# Mutating a minibinder against a bacterial DUF370 domain-containing protein

Target, a bacterial DUF370 domain-containing protein: MKGLRLLNAGFGNIIPSAEVIAIVNPDSSPIKRLIQKAKEEKDKDKGIVDFTQGRKARSVIITDYGRVYLSSLQPETIVNRVNSSKLDLSEELMEEEDKN

Starting binder, 63 residues: DISKKTKTDVKDKDGNVLATIITNPESPSSGYLNQIIQRVRDGEISPEEFLDFLEEFVEEKLQ

Predicted structure:
């Protein structure tokens, strides 16, 4: 393995890090436009893959191939968890319950 | 352990993180992306312009 290996995108979703070029917050206009364009893509190998489970998107994960992943984890969290991900469903469940 | 190989935050003047950049030497885009990041660090490109680049990059790949 020669760089980033795997990204934990939350809820047991794992992304091969070799494809990823950037992880950004979705709050800026360029990134919102990027997301909208990716949602319009009909090729199943490109476009939006939504890993948020209906929660607020906090990260937009951009790849070399036009696939764009959405995650409810902060970008810093995803980067800090690189290659440390066992499937950590309990943390995500706790976030859901802690919303109260 | 390569899990924390690289991390570069692009921040606005207020300290808000606009992007976190992952450098992957296996990626065809990593050298190109590093050049753009360096221009942001040098003040040639604003952090916001970097985000415009990302939008254009993705749009090109969707086509």
């Amino acid at each position: 393995m020669k760089g980033l290996r795997l990204l934990n995108a939350g809820f047991g979703n794992i992304i091969p890090s070799a494809e990823v070029i950037a992880i950004v917050n979705p709050d800026s206009s360029p990134i919102k436009r990027l997301i909208q364009k990716a949602k319009e893509e009909k090729d199943k190998d490109k476009g939006i893959v939504d890993f948020t489970q209906g929660r607020k998107a906090r990260s937009v994960i951009i790849t070399d191939y036009g696939r764009v992943y959405l995650s409810s984890l902060q970008p810093e969290t995803i980067v800090n968890r690189v290659n440390s991900s066992k499937l950590d469903l309990s943390e995500e469940l706790m976030e859901e319950e802690d919303k109260n | 352990d390569i899990s924390k190989k690289t991390k570069t935050d692009v921040k606005d003047k207020d300290g808000n993180v606009l992007a976190t950049i992952i450098t992957n030497p296996e990626s065809p885009s990593s050298g190109y992306l590093n050049q753009i990041i360096q221009r942001v660090r040098d003040g040639e490109i604003s952090p916001e312009e970097f985000l415009d680049f990302l939008e254009e990059f993705v749009e090109e790949k969707l086509q």

The site was built around a target strand running from Ile21 to Val24. On one side lay a helix bearing Pro30, Arg33, Leu34, Lys37 and Ala38, with Ile62 and the Asp64 loop nearby. On the other lay a helix bearing Val79, Val82 and Asn83. The starting binder paired its second strand with the target strand and laid its second helix along the Pro30 helix.

All structures and binding effects described here were computed, and none was measured. Each design was made from the template, meaning the best design up to that point, and compared with it.

## The binder's N-terminal loop, strands and helix tip

Design 1, Lys5Arg+Leu18Lys, was predicted to leave the stability of the complex about the same. Binder Lys5 had no steady partner, whereas arginine lay against target Val79 and hydrogen-bonded to Asn83. Binder position 18 merely exchanged a faint touch on target Val24 and Asn25 for one on Asp27. The new contacts brought no net benefit, and the template was unchanged.

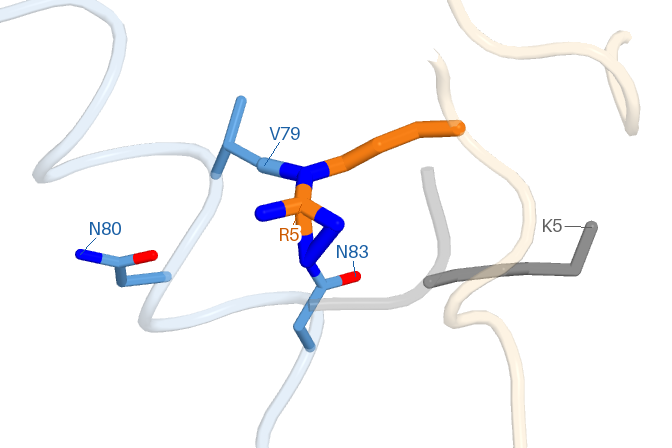
Lys5Arg beside target Val79, Asn80 and Asn83, with the old side chain in gray, the new one in orange and target residues in blue. Only one of the repeated predictions is pictured each time, with dashes for its possible hydrogen bonds; the description keeps to bonds found in a majority of the models.

Design 2, Leu62Met, made no appreciable difference to predicted stability. Near the tip of the binder's second helix, leucine had rested against target Lys37, Ala38, Glu41 and Gly66, and methionine covered the same patch except Glu41. One nonpolar side chain apparently stood in for another, and leucine was retained.

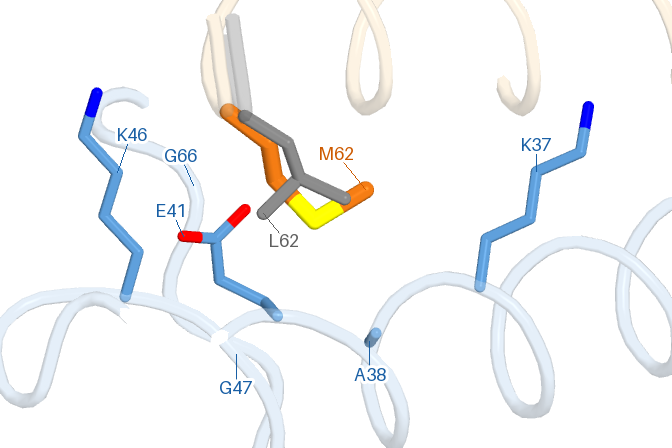
Leu62Met among target Lys37, Ala38, Glu41, Lys46, Gly47 and Gly66.

With Ser3Met, design 3 was predicted to be about as stable as the template. Serine in the binder's N-terminal loop had no lasting target contact, and methionine only grazed target Arg5. A larger nonpolar group probably offered little without a surface to bury it against, and it was not kept.

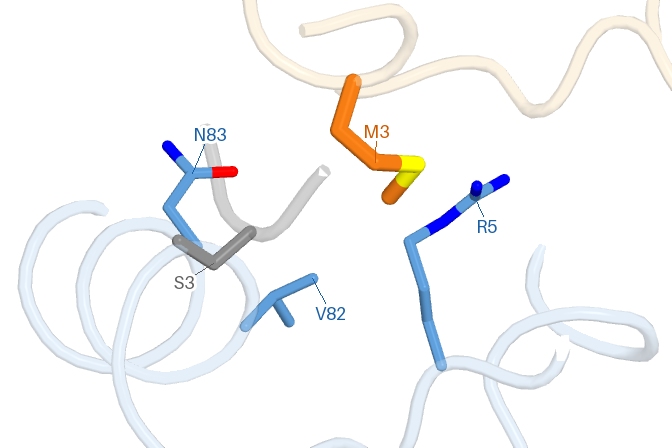
Ser3Met near target Arg5, Val82 and Asn83.

Design 4 combined Lys7Arg+Ala19Pro+Leu33Phe and was predicted neither to stabilize nor to destabilize the complex. Arginine in the binder's first strand preserved the salt bridge to target Glu76 but gave up lysine's contact with Val79. Proline in the second strand lost alanine's contact with target Val24 and only brushed Asn25. Phenylalanine in the first helix met target Ile21, as leucine had. The starting binder remained the template.

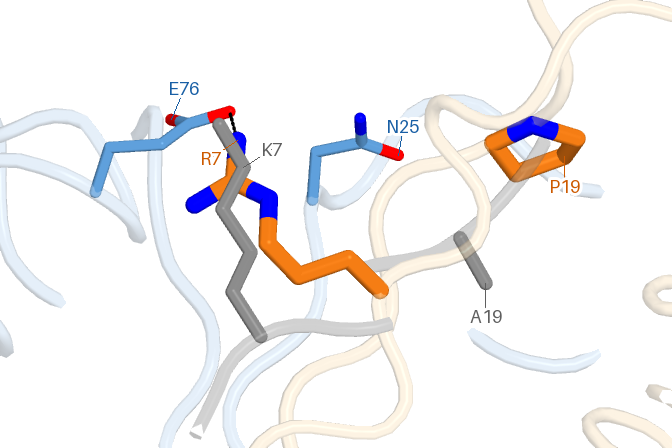
Lys7Arg and Ala19Pro with target Asn25 and Glu76.

## Polar contacts around the target strand

Design 5, Ser27His+Asp52Glu, was predicted to stabilize the complex and became the template. Serine, in the loop after the binder's second strand, had hydrogen-bonded to target Asp64. Histidine kept that bond and also laid its ring against target Glu19, Val20 and Ile21. On the second helix, position 52 traded a salt bridge with target Arg33 for contact with Pro30, and binder Thr20 gained backbone hydrogen bonding with target Asn25. A ring that both bonds and covers surface was a plausible source of the gain, but neither mutation was tested alone.

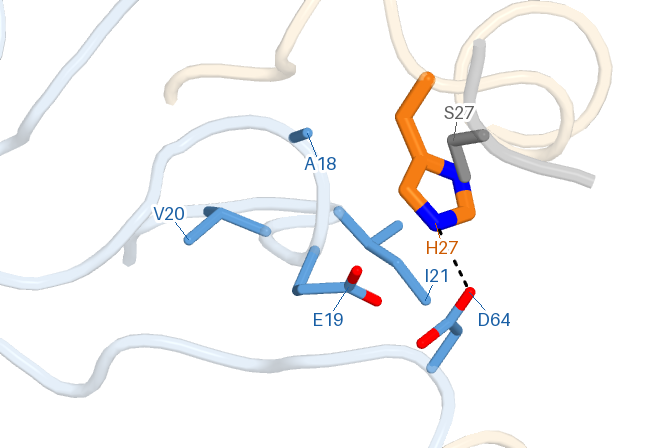
Ser27His beside target Ala18, Glu19, Val20, Ile21 and Asp64.

Lys7Ile, in design 6, was predicted to destabilize the complex and was set aside. Lysine had formed a salt bridge with target Glu76, while isoleucine found no steady partner. Binder Thr20 also lost its bonds to target Asn25. In this pose, the charge pair seemed to help hold the binder's strands in place.

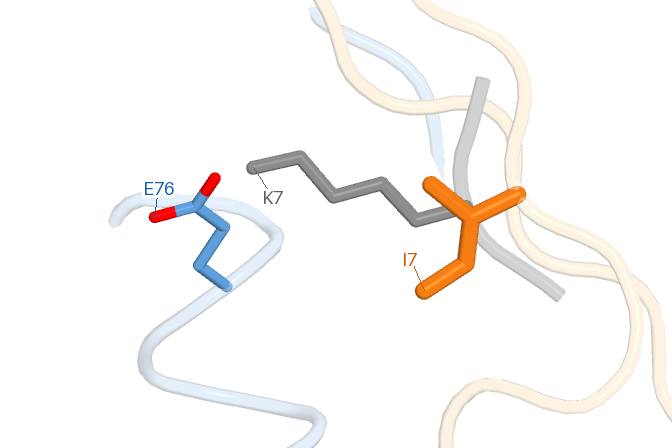
Lys7Ile with target Glu76.

For design 7, Glu26Gly, the prediction was a destabilized complex. Glutamate in the binder's loop had paired with target Arg5, and glycine made no steady contact. Neighboring His27 also slipped off target Val20. Both the missing charge and glycine's greater backbone freedom may have contributed, and Glu26 stayed.

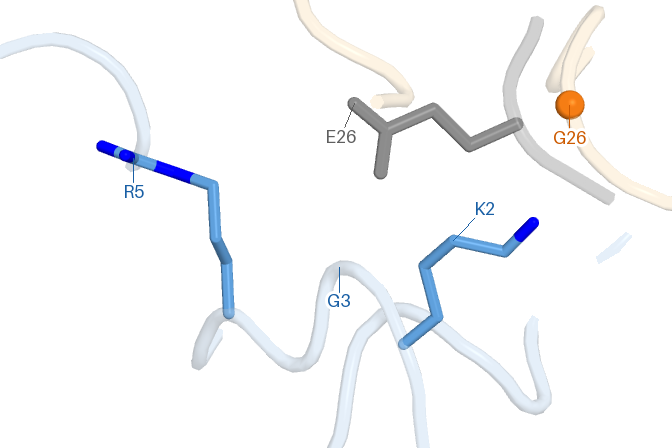
Glu26Gly near target Lys2, Gly3 and Arg5.

## The binder's second helix

Design 8 applied Leu62Met to the template containing His27 and Glu52, and it was predicted to stabilize the complex. Methionine retained leucine's contacts with target Lys37, Ala38 and Gly66 and added a backbone hydrogen bond to Lys46. Its flexible, unbranched side chain may have let the helix tip settle into that bond. The mutation had been neutral in design 2, so its value apparently depended on the rest of the binder. This design became the template.

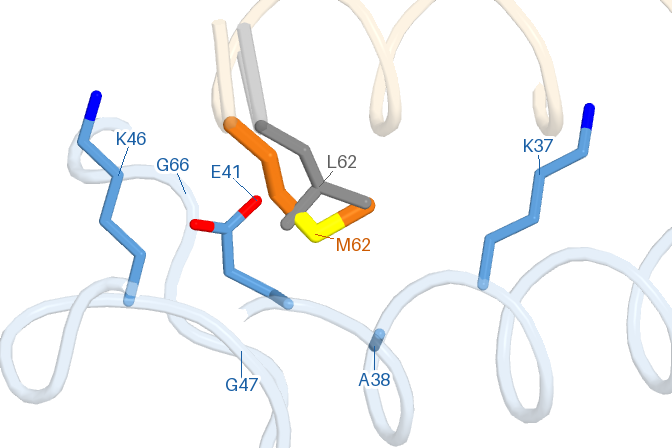
Leu62Met with target Lys37, Ala38, Glu41, Lys46, Gly47 and Gly66.

Design 9, Phe57Tyr, was predicted to destabilize the complex. Both rings lay against target Ile21, and the added hydroxyl gained no hydrogen bond to the target. Elsewhere, binder Ile21 lost contact with target Ala22, and binder Ser29 with target Ile21. The longer side chain may have nudged its neighbors aside, though the contacts did not establish this. Phenylalanine was retained.

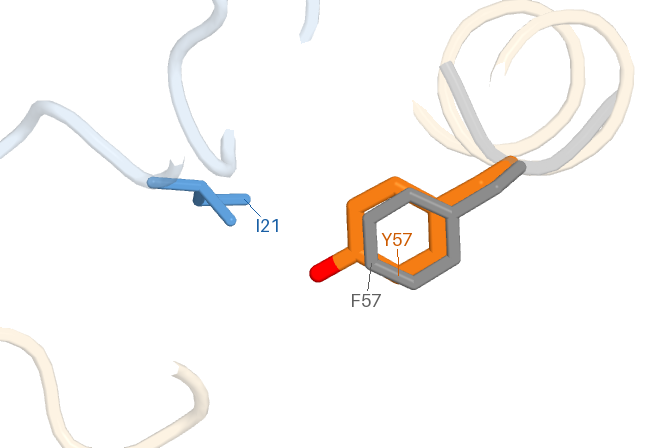
Phe57Tyr next to target Ile21.

## Strand pairing and the target's Val82 helix

Design 10 joined Lys5Arg+Lys7Ile, which together were predicted to stabilize the complex. The binder shifted its pose. Where Lys5 had only skimmed target Val79, arginine lay against Val82 and hydrogen-bonded to its backbone, despite approaching the like charge of target Arg5. Isoleucine at position 7 gave up the salt bridge to target Glu76 and lightly touched Asn83.

The strand pairing moved too. Binder Thr20 bonded to the backbone of target Ile23 in place of Asn25, and binder Ile22 paired with target Ile21. Lys7Ile had been unfavorable alone and Lys5Arg had been part of a neutral design, so the benefit probably came from the new arrangement as a whole. Both mutations entered the template.

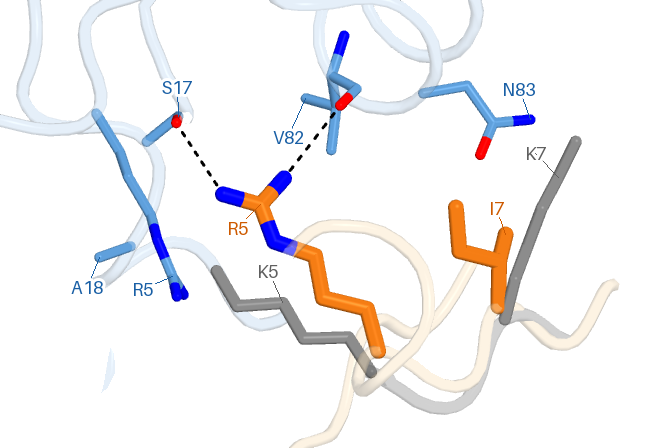
Lys5Arg and Lys7Ile with target Arg5, Ser17, Ala18, Val82 and Asn83.

Ile22Lys, design 11, was predicted to destabilize the complex greatly and was discarded. Isoleucine in the binder's second strand had nestled among target Ile21, Ile23 and Val82. The pose shifted again, with lysine reaching toward target Pro75, Glu76 and Val79 and its backbone pairing with Ile23 instead of Ile21. Binder Arg5 lost its bond to target Val82. A charged side chain was probably a poor fit for the nonpolar patch that isoleucine had filled.

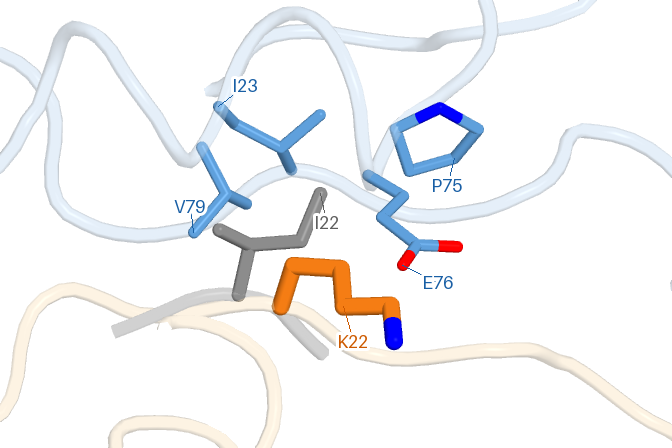
Ile22Lys with target Ile23, Pro75, Glu76 and Val79.

The charge reversal Lys4Glu in design 12 left predicted stability essentially unchanged. Neither side chain at this binder loop position held a steady target contact, which likely explained the indifference. The template kept lysine.

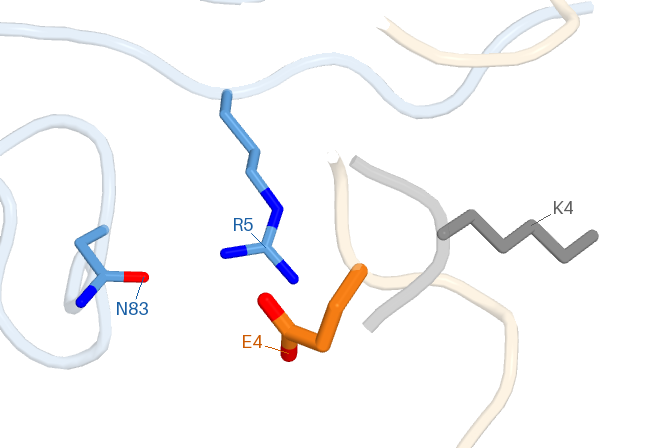
Lys4Glu near target Arg5 and Asn83.

## Along target Leu34, Lys37 and Asp64

In design 13, Glu59Ile was predicted to stabilize the complex and was carried forward. Glutamate on the binder's second helix had formed a salt bridge with target Lys37. Isoleucine still lay against Lys37 and also reached Leu34, while binder Lys61 gained a hydrogen bond to the backbone of target Asp64. The gain came even though binder Glu55 also lost its salt bridge to Lys37. Covering a leucine and the hydrocarbon stem of a lysine was apparently worth more here than charge pairing, for which water competes.

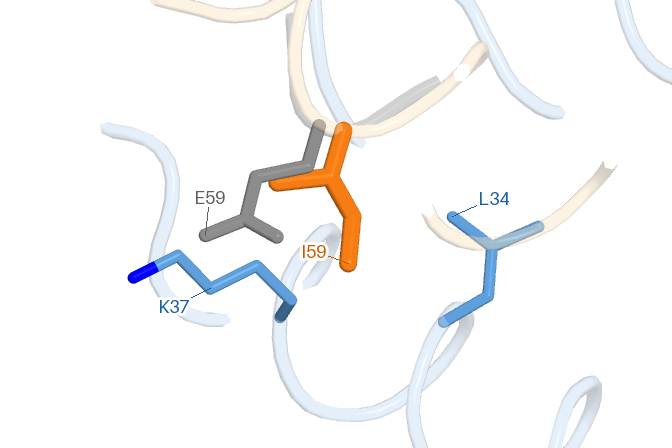
Glu59Ile against target Leu34 and Lys37.

A large predicted destabilization followed Ser29Asn+Met62Thr in design 14. Asparagine in the binder's first helix kept serine's hydrogen bond to target Asp64 and added one to its backbone, but binder Lys61 lost its hold on Asp64, including their salt bridge. Threonine touched target Lys46 and left methionine's place against Ala38 and Gly66. Competition for Asp64 or a short, polar residue at the helix tip could each have been costly. Neither mutation was kept.

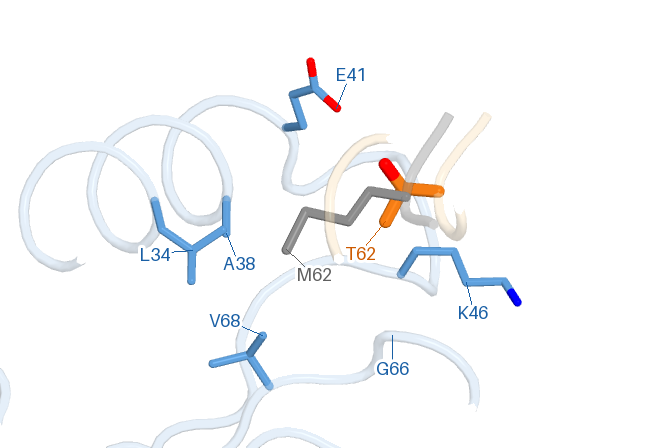
Met62Thr among target Leu34, Ala38, Glu41, Lys46, Gly66 and Val68.

## The binder's second strand and second helix

Design 15 carried Ile22Val+Ile59Asp+Lys61Asn and was predicted to destabilize the complex. Valine preserved backbone pairing with target Ile21 and touched Val82, but lost isoleucine's contacts with Val20 and Ile23. Aspartate left target Leu34 and scarcely reached Lys37. Asparagine lost lysine's salt bridge to target Asp64 and the backbone hydrogen bond to Lys46. Each replacement gave up contacts, so the loss could not be assigned to one of them. The template stood.

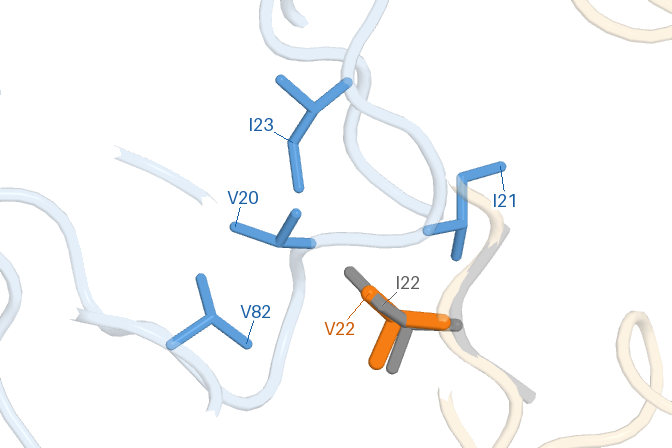
Ile22Val beside target Val20, Ile21, Ile23 and Val82.

Thr20Gly+Ile22Gln, in design 16, was predicted to destabilize the complex severely and was dropped. Glycine maintained the backbone bond with target Ile23 but lacked threonine's side chain against Val79. Glutamine made only glancing contact with target Val20 and Ile21 and lost the backbone pairing. Threonine and isoleucine are both beta-branched residues that favor strands, so replacing them probably cost strand shape as well as nonpolar contact.

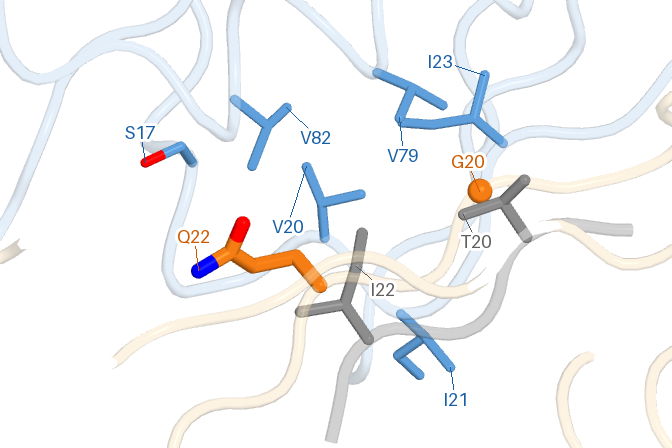
Thr20Gly and Ile22Gln with target Ser17, Val20, Ile21, Ile23, Val79 and Val82.

## The interface rim and the target's Pro30 helix

Design 17, Asp1Ser+Arg41Lys+Phe57His, was predicted to stabilize the complex and became the template. None of the new side chains held a steady target contact. Binder Asp1 had touched target Lys2, Phe57 had only brushed target Ile21, and Arg41 in the first helix had had no partner. The gains appeared elsewhere: binder His27 regained target Ile21, Pro28 met target Asp64, and Ser29 added a backbone hydrogen bond to Asp64. The effect seemed indirect, and the contacts did not reveal which mutation produced it.

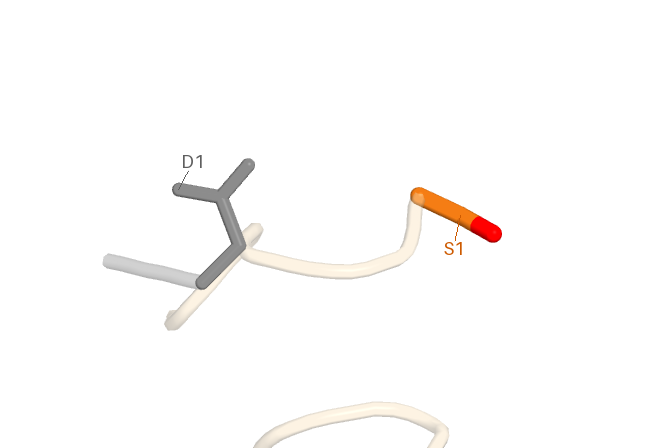
Asp1Ser, with no target residue close enough to be drawn.

Design 18, Leu51Ile+Glu52Asp+Leu54Phe, was predicted to destabilize the complex greatly and was not kept. In the template, binder Leu51 and Glu52 rested on target Pro30, and Leu54 on Ala22. The mutant could not be placed reliably on the target, so its contacts were unknown. Asp52 had been tolerated in the starting binder, which cast more suspicion on the other mutations. Beta-branching at position 51 or a bulky ring at 54 may have disturbed the seating of the helix.

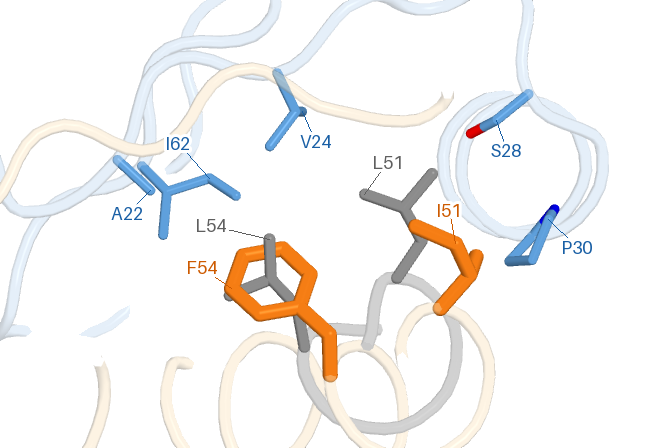
Leu51Ile and Leu54Phe with target Ala22, Val24, Ser28, Pro30 and Ile62.

Glu56Lys, in design 19, had no clear effect on the predicted stability of the complex. Although this position lay on the binding helix, neither side chain engaged the target steadily, consistent with its facing solvent. Glutamate was retained.

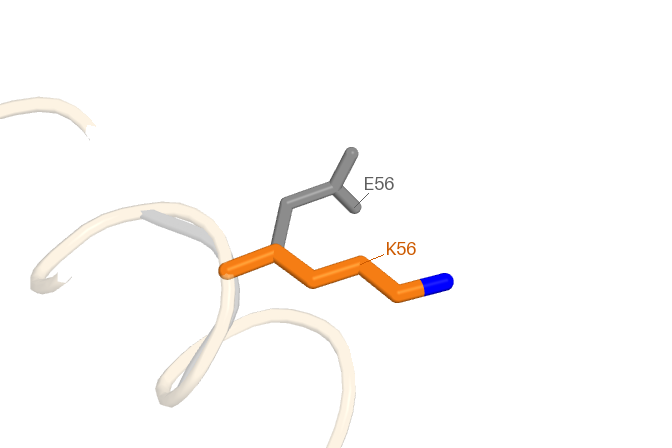
Glu56Lys, with no target residue near enough to be shown.

## What the target favored

Design 17 was the best overall. It differed from the start by Asp1Ser+Lys5Arg+Lys7Ile+Ser27His+Arg41Lys+Asp52Glu+Phe57His+Glu59Ile+Leu62Met. It was predicted to form a far more stable complex, and its interface was modelled with confidence.

Final binder: SISKRTITDVKDKDGNVLATIITNPEHPSSGYLNQIIQRVKDGEISPEEFLEFLEEHVIEKMQ

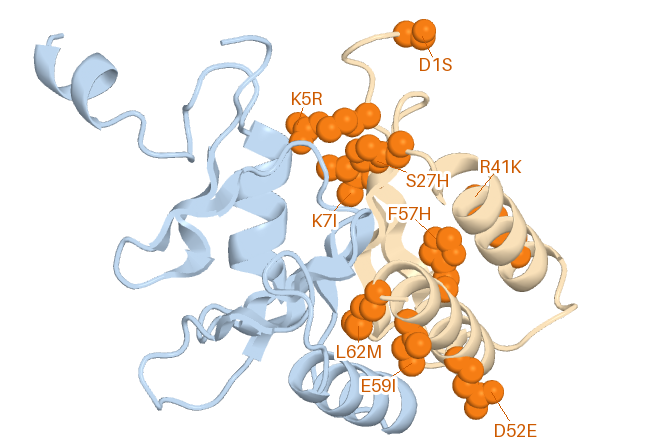
The whole final complex, with the target in pale blue, the binder in pale orange and side chains that differ from the start as orange spheres.

The predictions favored a binder strand paired with target Ile21 and Ile23, carrying beta-branched residues: Thr20 against target Val79 and nonpolar Ile22 against target Ile21 and Ile23. Beside it, binder Arg5 bonded to the backbone of target Val82 in a pose that arose when Arg5 and Ile7 came together.

They also favored a largely nonpolar face on the second helix, with Leu51 on target Pro30, Leu54 on Ala22, Val58 on Leu34 and Ile62, Ile59 on Lys37, and Met62 on Ala38, Glu41 and Gly66. Polar anchors bordered this face. Binder Glu55 paired with target Arg33, binder Ser29 and Lys61 held target Asp64, and binder His27 bonded to the backbone of target Ala18 while covering Ile21.

The predictions argued against lysine at binder position 22, glycine at 26 and tyrosine at 57. With less certainty, because the mutations came in groups, they disfavored glycine at 20, glutamine or valine at 22, asparagine at 29, short polar residues at 59, 61 and 62, and reshaping the leucines at 51 and 54. Mutations at positions 3, 4 and 56 made little difference, and those at 7 and 62 had to be judged against the rest of the binder.